Designing an antibody against an EF-Tu-like domain

The target is a translation elongation factor EFTu-like domain-containing protein from Candidatus Curtissbacteria, and the sequence here may be just one domain of it. The binder is an antibody Fv, numbered sequentially along each chain.

Target: MITNQKVGTVTHYYDKIQVAVVKLTKGDLKIGDKVEFLDKSGSPFTQTVSSMQIEHANIDIAKSGDEFGLKTEKPVKTNSPITKVA

Starting design: VH: QVQLVQSGAEVKKPGSSVKVSCKASGGSFNKYAISWVRQAPGQGLEWMGGIIPKRGTTNYAQKFQGRVTITADESTSTAYMELSSLRSEDTAVYYCARDDYYDEPGFLYFYAEMDIWGQGTTVTVSS VL: QSALTQPASVSASPGQSITISCTGTSSDDVISNGVSWYQQHPGKAPKLLIFDVNKRPSGVSHRFSGSKSGNTASLTISGLQAEDEADYYCSSPTFEDGIVFGTGTKVTVL

Co-folded model of the target and the binder:
């Protein structure tokens, strides 16, 4: 059973287009993975990774060390963890 | 007084190319993005692509990938759109428009806040 | 390919209020908080009326207002006047594909 694992931090949030800027520090993220964010109130919510970009191009996989945009389903708290969920 | 002034109307044959210019005056060309939007007769607005002149970064609508090239010349404050392999359905008015953008680590996007528009350039493609 | 859905036409009498919808599909795009609206009179370039859902540029009448709920943005024109007869387009930034426009709405003042 895979436990929740922090994989990075949300460094900025752009509400206009609902995009979190994520710095990945551990593991990878792929389109279709499930992740947990904290919303603006600090409450957790889970979503599927549906869209990611690095350097102005869509990507299917983000790797440790990457800083990239990730489309979110609702607003995310800045300076909060992003956690990979089973 | 910020203005975008476009080159004049063009009549082209199928299979040829057209290059439309868009010169900015009265403003900071390198502070903004330039988008290109076309409108066929009796039809709606269609985004073709855009450029961030400061970076030279472009983004093209999927429909026009491979046929459109957007460039900018910072020294003359002019953006260009070139559409190749013209067909009769490319007959349209072509607009340039100024837009805002974010340029952040990890991603870049155009705002879709086009506050200044060129006067339009009519391109007619006929045999 | 992708377009935001708008009604093809709307008509009303002077002094009435109208609302134009702009809807993304679940298969295409979610309308963002950067949605904007443009007015276009025949033979003229589009004019920005609303940006960031509900903000008006300087010089745009307060009769124009915008809102968004879920995946639908709305433009409301109150106190309809003859000069409001025009085509109206919504537009949204996208994360993936640049900018998308709506299909356009012709407003007729009766």
């Amino acid at each position: 059973m895979i436990t929740n694992q922090k994989v990075g931090t949300v460094t900025h949030y752009y509400d206009k287009i609902q995009v979190a800027v994520v710095k990945l520090t551990k593991g990878d993220l792929k389109i279709g993975d499930k992740v947990e964010f904290l919303d603006k109130s600090g409450s957790p919510f889970t979503q599927t990774v549906s869209s990611m970009q690095i350097e102005h191009a869509n990507i299917d996989i983000a790797k440790s060390g990457d800083e990239f945009g990730l489309k979110t389903e609702k607003p995310v708290k800045t300076n909060s963890p992003i956690t990979k969920v089973a | 007084q910020v203005q975008l002034v476009q080159s004049g109307a063009e009549v082209k044959k199928p299979g040829s190319s057209v290059k439309v210019s868009c010169k900015a005056s009265g403003g900071s060309f390198n502070k903004y993005a330039i988008s290109w939007v076309r409108q066929a007769p009796g039809q709606g607005l269609e985004w073709m692509g855009g450029i961030i002149p400061k970076r030279g970064t472009t983004n093209y609508a999927q429909k026009f990938q491979g046929r459109v090239t957007i460039t900018a010349d910072e020294s003359t404050s002019t953006a260009y759109m070139e559409l190749s392999s013209l067909r009769s359905e490319d007959t349209a008015v072509y607009y340039c428009a100024r837009d805002d953008y974010y340029d952040e680590p990890g991603f870049l996007y155009f705002y879709a806040e086009m506050d200044i528009w060129g006067q339009g350039t009519t391109v007619t493609v006929s045999s | 390919q992708s377009a935001l859905t708008q009604p093809a036409s709307v008509s009303a009498s002077p002094g009435q209020s109208i609302t134009i919808s702009c809807t993304g599909t679940s298969s295409d795009d979610v309308i963002s908080n950067g949605v904007s609206w443009y007015q276009q009179h025949p033979g003229k370039a589009p004019k920005l009326l609303i940006f960031d859902v509900n903000k008006r540029p300087s010089g745009v009448s307060h009769r124009f207002s915008g809102s968004k709920s879920g995946n639908t943005a709305s433009l409301t024109i109150s106190g309809l006047q003859a000069e409001d007869e025009a085509d109206y387009y919504c537009s949204s930034p996208t994360f993936e594909d640049g900018i998308v426009f709506g299909t356009g709405t012709k407003v007729t003042v009766l």

The target site spans strands carrying Y14, V19, V21, S51 to Q53 and E67 to K71, a helical turn at K16 and I17, and a loop from I54 to N58. Every structure and binding effect below is a prediction, not a measurement. Each variant is compared with the working design, the best one up to that point.

1. Do heavy-chain Y109->F and Y111->N, with light-chain G34->Y, hurt or help binding? Result: They are predicted to hurt. Heavy-chain Y109 and Y111 rest on target I17 and K16, and light-chain G34 hydrogen-bonds backbone to backbone with K16. The variant has no reliable pose, so blame cannot be assigned.

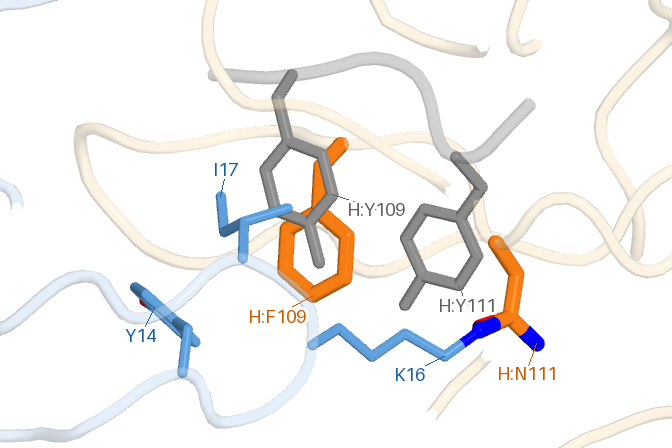
Heavy-chain Y109->F and Y111->N near target Y14, K16 and I17, with old side chains gray, new ones orange and target residues blue. Only one of the repeated predictions is pictured each time, with dashes for its possible hydrogen bonds; only those that persist from model to model count as bonds in the text.

2. What does heavy-chain F107->H do to the strength of the complex? Result: It weakens it in the prediction. This CDR-H3 phenylalanine covers target Y14, I17, V19 and V21. Histidine cannot be placed with confidence, but a smaller, more polar ring probably suits that greasy patch less well.

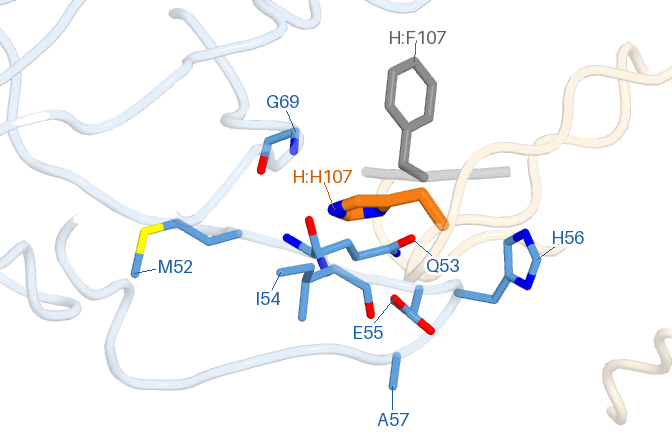
Heavy-chain F107->H, laid onto the earlier pose, near target M52 to A57 and G69.

3. Would you keep the light-chain F95->L variant or drop it? Result: Drop it; predicted binding suffers. In CDR-L3, F95 lies across target V19, S51, M52, Q53, G69 and K71, and its backbone hydrogen-bonds to Q53. Leucine's placement is uncertain, but the loss suggests that hydrophobicity is not enough without the broad, flat ring.

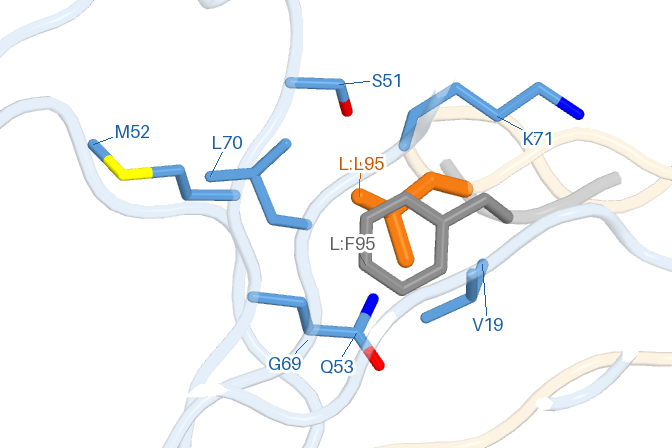
Light-chain F95->L near target V19, S51 to Q53 and G69 to K71.

4. Does the light-chain F95->D variant show enhanced affinity over the working design? Result: No, predicted affinity is greatly diminished. No dependable pose emerges. Aspartate probably fares so badly because it removes the ring and also puts a charge against target V19 and M52, a cost that nearby K71 apparently cannot offset.

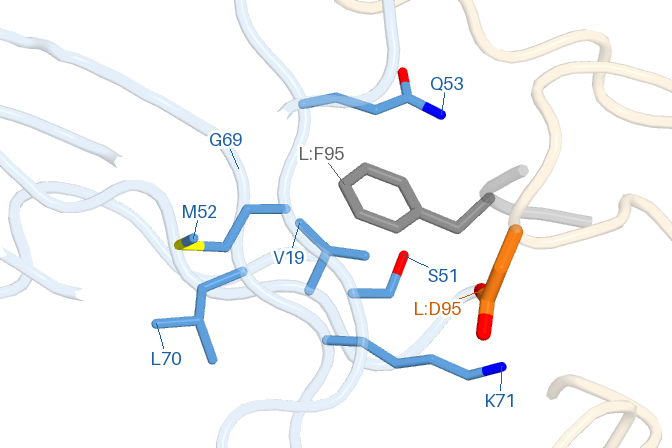
Light-chain F95->D, laid onto the earlier pose, near target V19, M52, Q53 and K71.

5. Does heavy-chain P105->E hurt or help binding? Result: It hurts, as modelled. P105 has no consistent contact with the target and the variant's pose is unresolved, so contacts do not explain this. Proline may help hold CDR-H3 in shape.

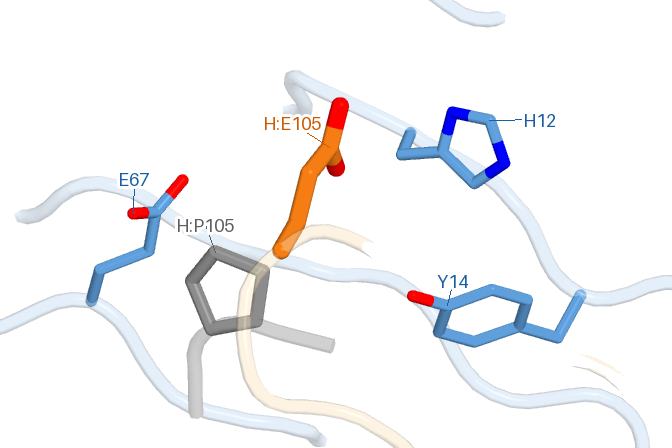
Heavy-chain P105->E near target H12, Y14 and E67.

6. What do heavy-chain Y102->F, E104->D and G106->F do to the strength of the complex? Result: They are predicted to strengthen it, and this becomes the working design. F102 still leans on target Y14. D104 keeps the hydrogen bond to Y14, gives up packing there and adds a backbone hydrogen bond to H56. Where glycine only paired with the backbone of target E55, F106 also pairs with H56 and reaches V21 and E67. Elsewhere, heavy-chain R55 bonds to H56, while light-chain G34 releases K16. The extra packing and backbone pairing plausibly help, though the replacements share the credit.

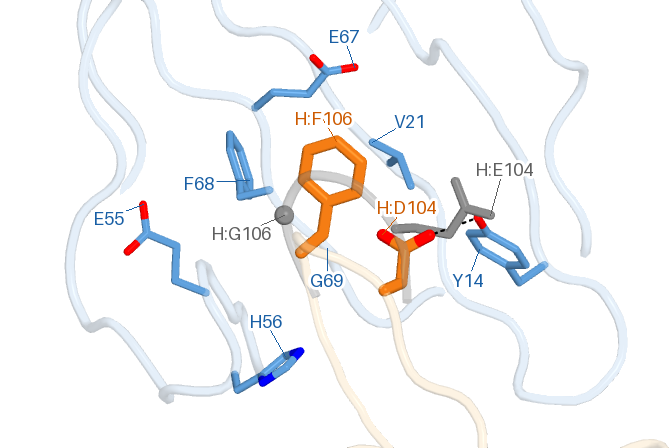
Heavy-chain G106->F and E104->D near target Y14, V21, E55, H56 and E67.

7. Would you keep or drop a variant with heavy-chain R55->L and F107->T and light-chain S32->Y? Result: Drop it; predicted binding suffers badly. The replaced residues supply hydrogen bonds to target H56 and the K16 backbone, plus the ring over Y14, I17, V19 and Q53. With no trustworthy new pose, losing that ring is a likely cause, given variant 2, but not an isolated one.

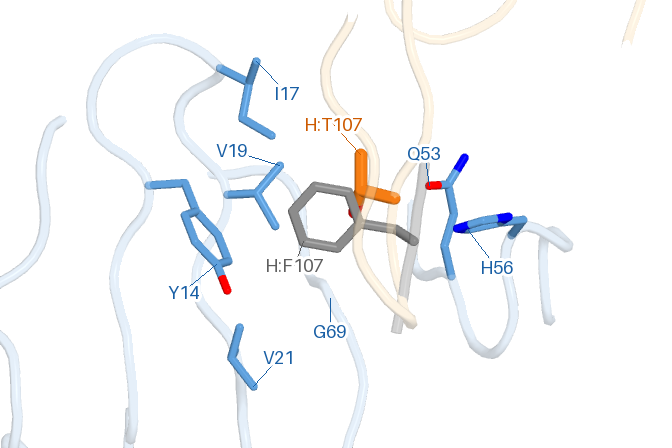
Heavy-chain F107->T near target Y14, I17, V19, V21 and Q53.

8. Does the light-chain D52->F variant show enhanced affinity? Result: No, computed affinity falls steeply. D52, in CDR-L2, forms a salt bridge with target K16. The variant does not settle into a clear pose, but phenylalanine cannot supply the negative charge that this lysine seems to need.

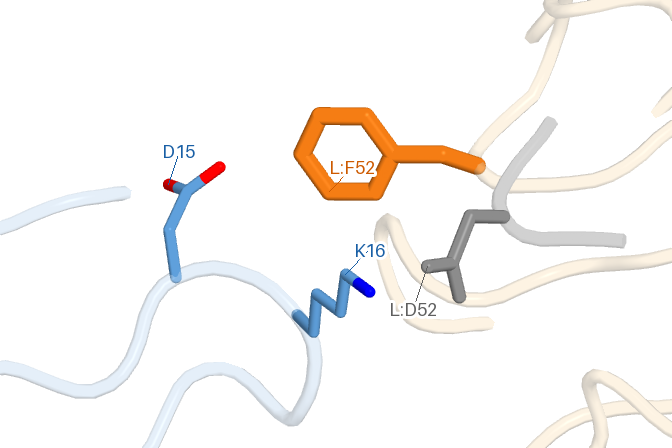
Light-chain D52->F near target D15 and K16.

9. Do heavy-chain L108->D and light-chain S32->T and D52->N hurt or help binding? Result: They are predicted to hurt a great deal. Heavy-chain L108 sits against target H56, while light-chain S32 and D52 both hold K16. The new contacts are unknown. Asparagine keeps aspartate's shape without its charge, which fits variant 8, though the other replacements may contribute.

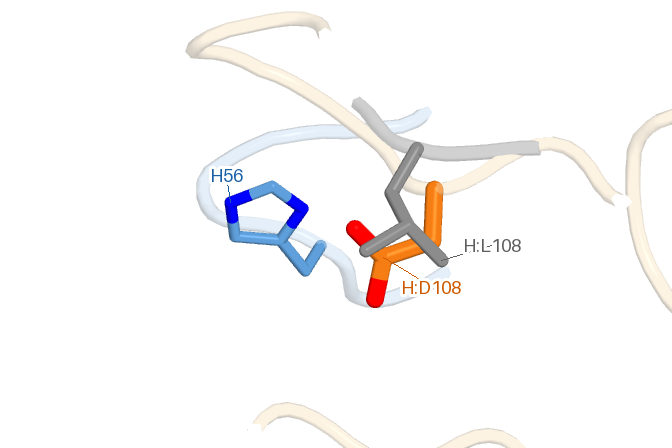
Heavy-chain L108->D beside target H56.

10. What do heavy-chain Y111->H and light-chain V30->L and F95->W do to the strength of the complex? Result: They weaken it sharply in the model. Heavy-chain Y111 and light-chain V30 only graze target K16 and Q18, so suspicion falls on the extensively packed F95. Tryptophan may be too bulky there, but no credible pose is available to check.

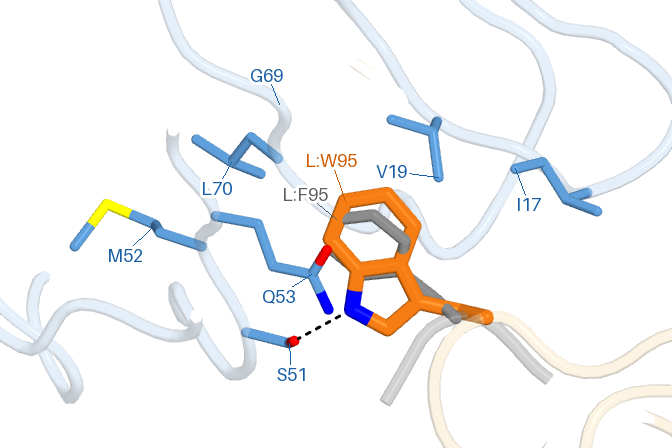
Light-chain F95->W near target I17, V19, S51 to Q53 and G69.

11. Would you keep or drop a variant with heavy-chain D103->E and F106->Q and light-chain D97->P? Result: Keep it as the working design; predicted binding improves. Heavy-chain Q106 retains the backbone pairing with target E55 and H56, adds a hydrogen bond to the E55 backbone, and packs against E67 and F68 instead of V21 and E67. Heavy-chain E103 brushes H56 as aspartate did, and light-chain P97 makes faint new contact with Q53 and H56. Elsewhere, the heavy-chain L108 backbone bonds to Q53, while heavy-chain R55 and light-chain N33 lose hydrogen bonds. Glutamine's ability to both pack and bond may suit this polar edge, but it is not tested alone.

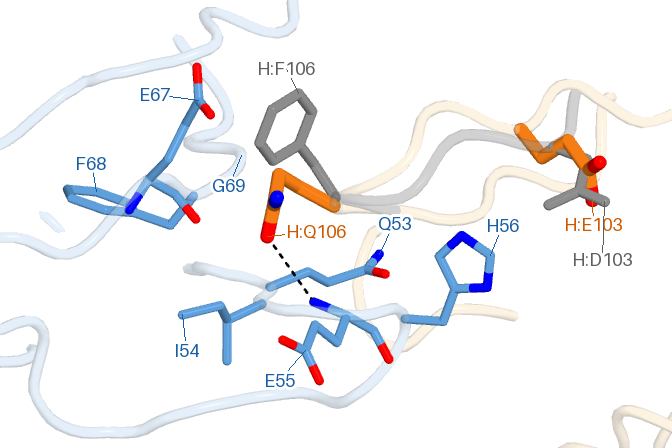
Heavy-chain F106->Q and D103->E near target Q53, E55, H56, E67 and F68.

12. Does the light-chain E96->T variant show enhanced affinity? Result: Yes, predicted affinity is enhanced, and the replacement is carried forward. E96 begins with a salt bridge to target K71, but by now only skims Q53 and N58. T96 makes a backbone-to-backbone hydrogen bond with N58. The shorter, neutral side chain may let CDR-L3 settle against the target loop.

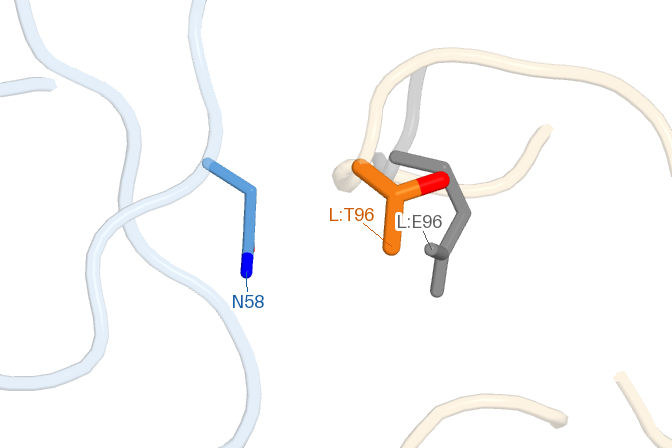
Light-chain E96->T beside target N58.

13. Do heavy-chain R55->S and light-chain S32->F and G34->L hurt or help binding? Result: They hurt heavily in the prediction. Light-chain L34 gains packing on target K16, F32 loses serine's faint touch on K71, and heavy-chain position 55 stays clear of the target. Heavy-chain D104 and Q106 lose packing on Y14, E67 and F68, although F107 and Y109 gain contacts. Added bulk in CDR-L1 may disturb the fit of CDR-H3.

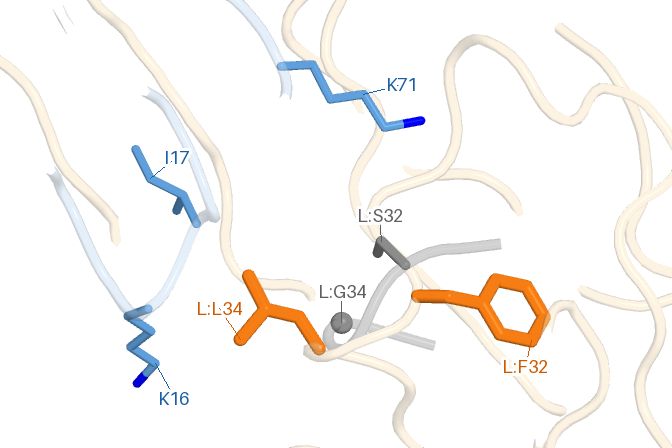
Light-chain G34->L and S32->F near target K16, I17 and K71.

14. What do heavy-chain R55->Y and Q106->G and light-chain T96->D do to the strength of the complex? Result: They are expected to weaken it greatly. Heavy-chain Y55 makes no lasting contact, and G106 keeps the backbone pairing but loses glutamine's extra hydrogen bond and its packing on target E67 and F68. Light-chain D96 loses the bond to N58, and as the binder shifts, light-chain F95 slips off V19 and M52. Giving up the contacts gained in variants 11 and 12 probably contributes.

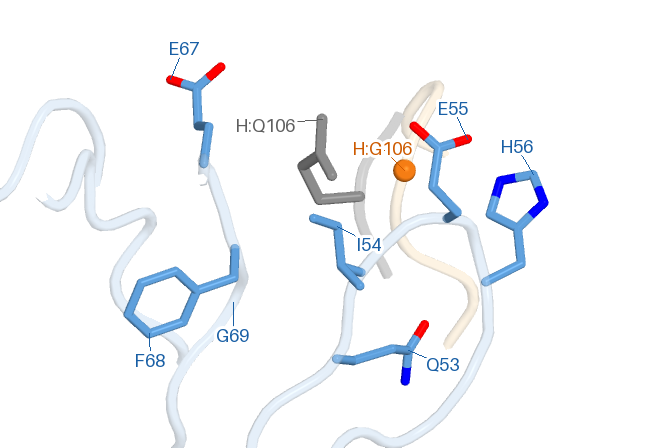
Heavy-chain Q106->G near target E55, H56, E67 and F68.

15. Would you keep or drop a variant with heavy-chain F102->P, F107->L and Y109->F? Result: Drop it; modelled binding suffers. P102 and L107 still touch target Y14, but both lose I17, and L107 also leaves V19 and Q53. F109 spreads from I17 onto V19 and Q53, apparently without making up for the missing rings.

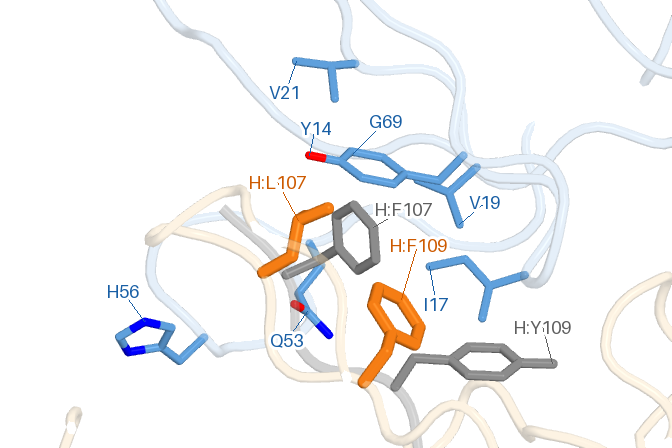
Heavy-chain F107->L and Y109->F near target Y14, I17, V19 and Q53.

16. Do heavy-chain D104->N and Y109->T, with light-chain S27->A, give enhanced affinity? Result: No, predicted affinity is comparable, and the working design stays. Heavy-chain N104 preserves the hydrogen bonds to target Y14 and H56, T109 still meets I17, and light-chain A27 remains peripheral near S50. This suggests that neither the charge at 104 nor the ring at 109 is essential, though a new salt bridge from heavy-chain E113 to K16 could mask a loss.

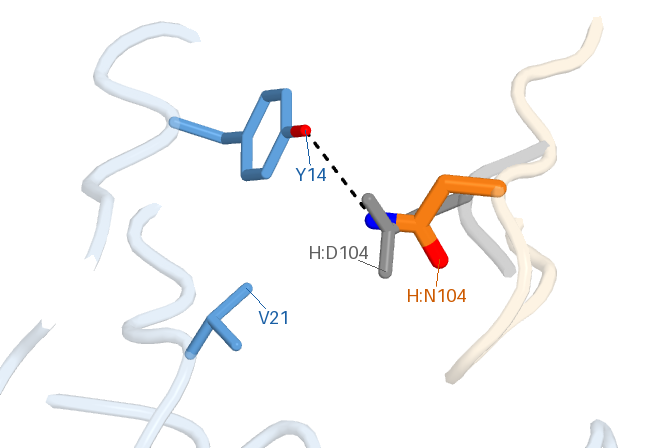
Heavy-chain D104->N near target Y14 and V21.

17. Do heavy-chain E103->A, Q106->L and F107->Y hurt or help binding? Result: They are predicted to hurt severely. A103 no longer reaches target H56. L106 packs against V21 and E67 but loses the hydrogen bonds with E55 and H56, and Y107 gains a backbone bond to H56 while leaving I17. Weaker pairing with the target loop and a hydroxyl in the hydrophobic patch are both plausible causes.

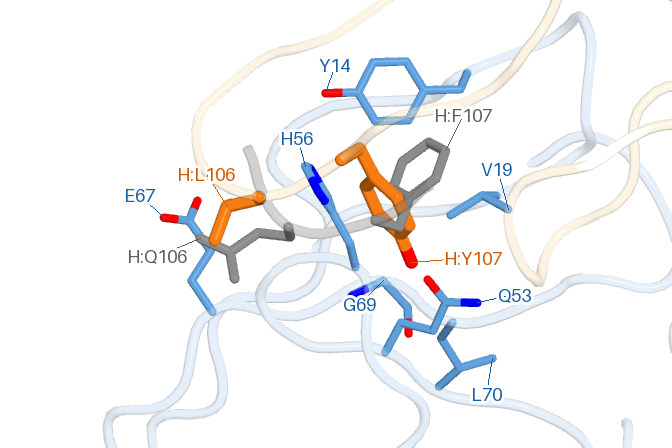
Heavy-chain F107->Y and Q106->L near target Y14, V19, Q53, H56 and E67.

18. What do heavy-chain F107->Y and light-chain D52->E and P97->R do to the strength of the complex? Result: They cause a large predicted weakening. Light-chain E52 keeps the salt bridge with target K16, and R97 extends from Q53 to H56, A57 and N58. But the binder moves, and heavy-chain Y107 is left with only glancing contact to Y14 and E67. New contacts at the rim seem a poor trade for the hydrophobic center.

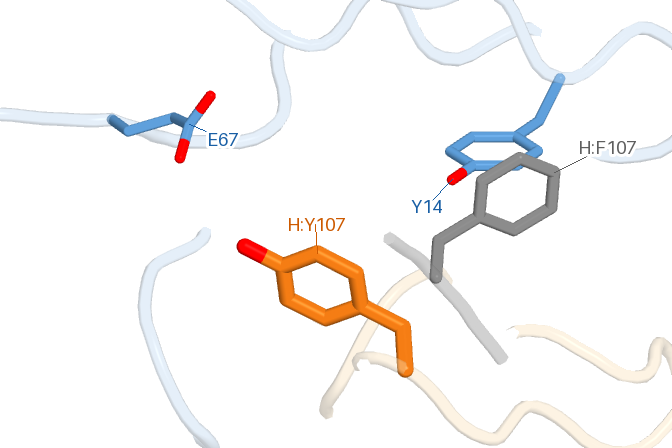
Heavy-chain F107->Y near target Y14 and E67, with the old binder laid onto the new pose.

The best design overall is variant 12, which carries heavy-chain Y102->F, D103->E, E104->D and G106->Q, and light-chain E96->T and D97->P. It is predicted to bind far better than the start, with moderate confidence in the modelled interface.

Final design: VH: QVQLVQSGAEVKKPGSSVKVSCKASGGSFNKYAISWVRQAPGQGLEWMGGIIPKRGTTNYAQKFQGRVTITADESTSTAYMELSSLRSEDTAVYYCARDDYFEDPQFLYFYAEMDIWGQGTTVTVSS VL: QSALTQPASVSASPGQSITISCTGTSSDDVISNGVSWYQQHPGKAPKLLIFDVNKRPSGVSHRFSGSKSGNTASLTISGLQAEDEADYYCSSPTFTPGIVFGTGTKVTVL

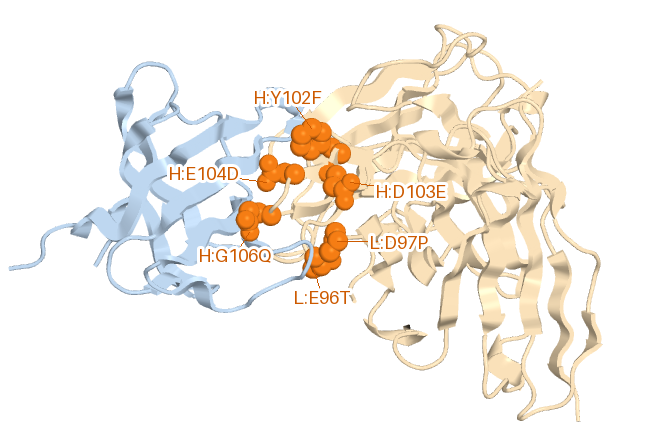
The final complex, with the target pale blue, the binder pale orange and side chains that differ from the start as orange spheres.

So what does this target want? The predictions favor phenylalanine at heavy-chain 107, over target Y14, I17 and V19, and at light-chain 95, over V19, M52 and G69. They also favor an acidic residue at light-chain 52, facing K16. Every variant that changes one of these three fares worse, though several carry other replacements too.

Around those anchors, the predictions favor backbone pairing with the target loop: glutamine at heavy-chain 106 against E55 and H56, and threonine at light-chain 96 against N58. Heavy-chain 104 appears to want a short hydrogen-bonding side chain for Y14, while heavy-chain 109 looks more forgiving. They argue against polar or smaller replacements for the two phenylalanines, removing the charge opposite K16, and swapping heavy-chain P105 for glutamate. More tentatively, they discourage larger rings at those anchors and added bulk at light-chain 32 and 34.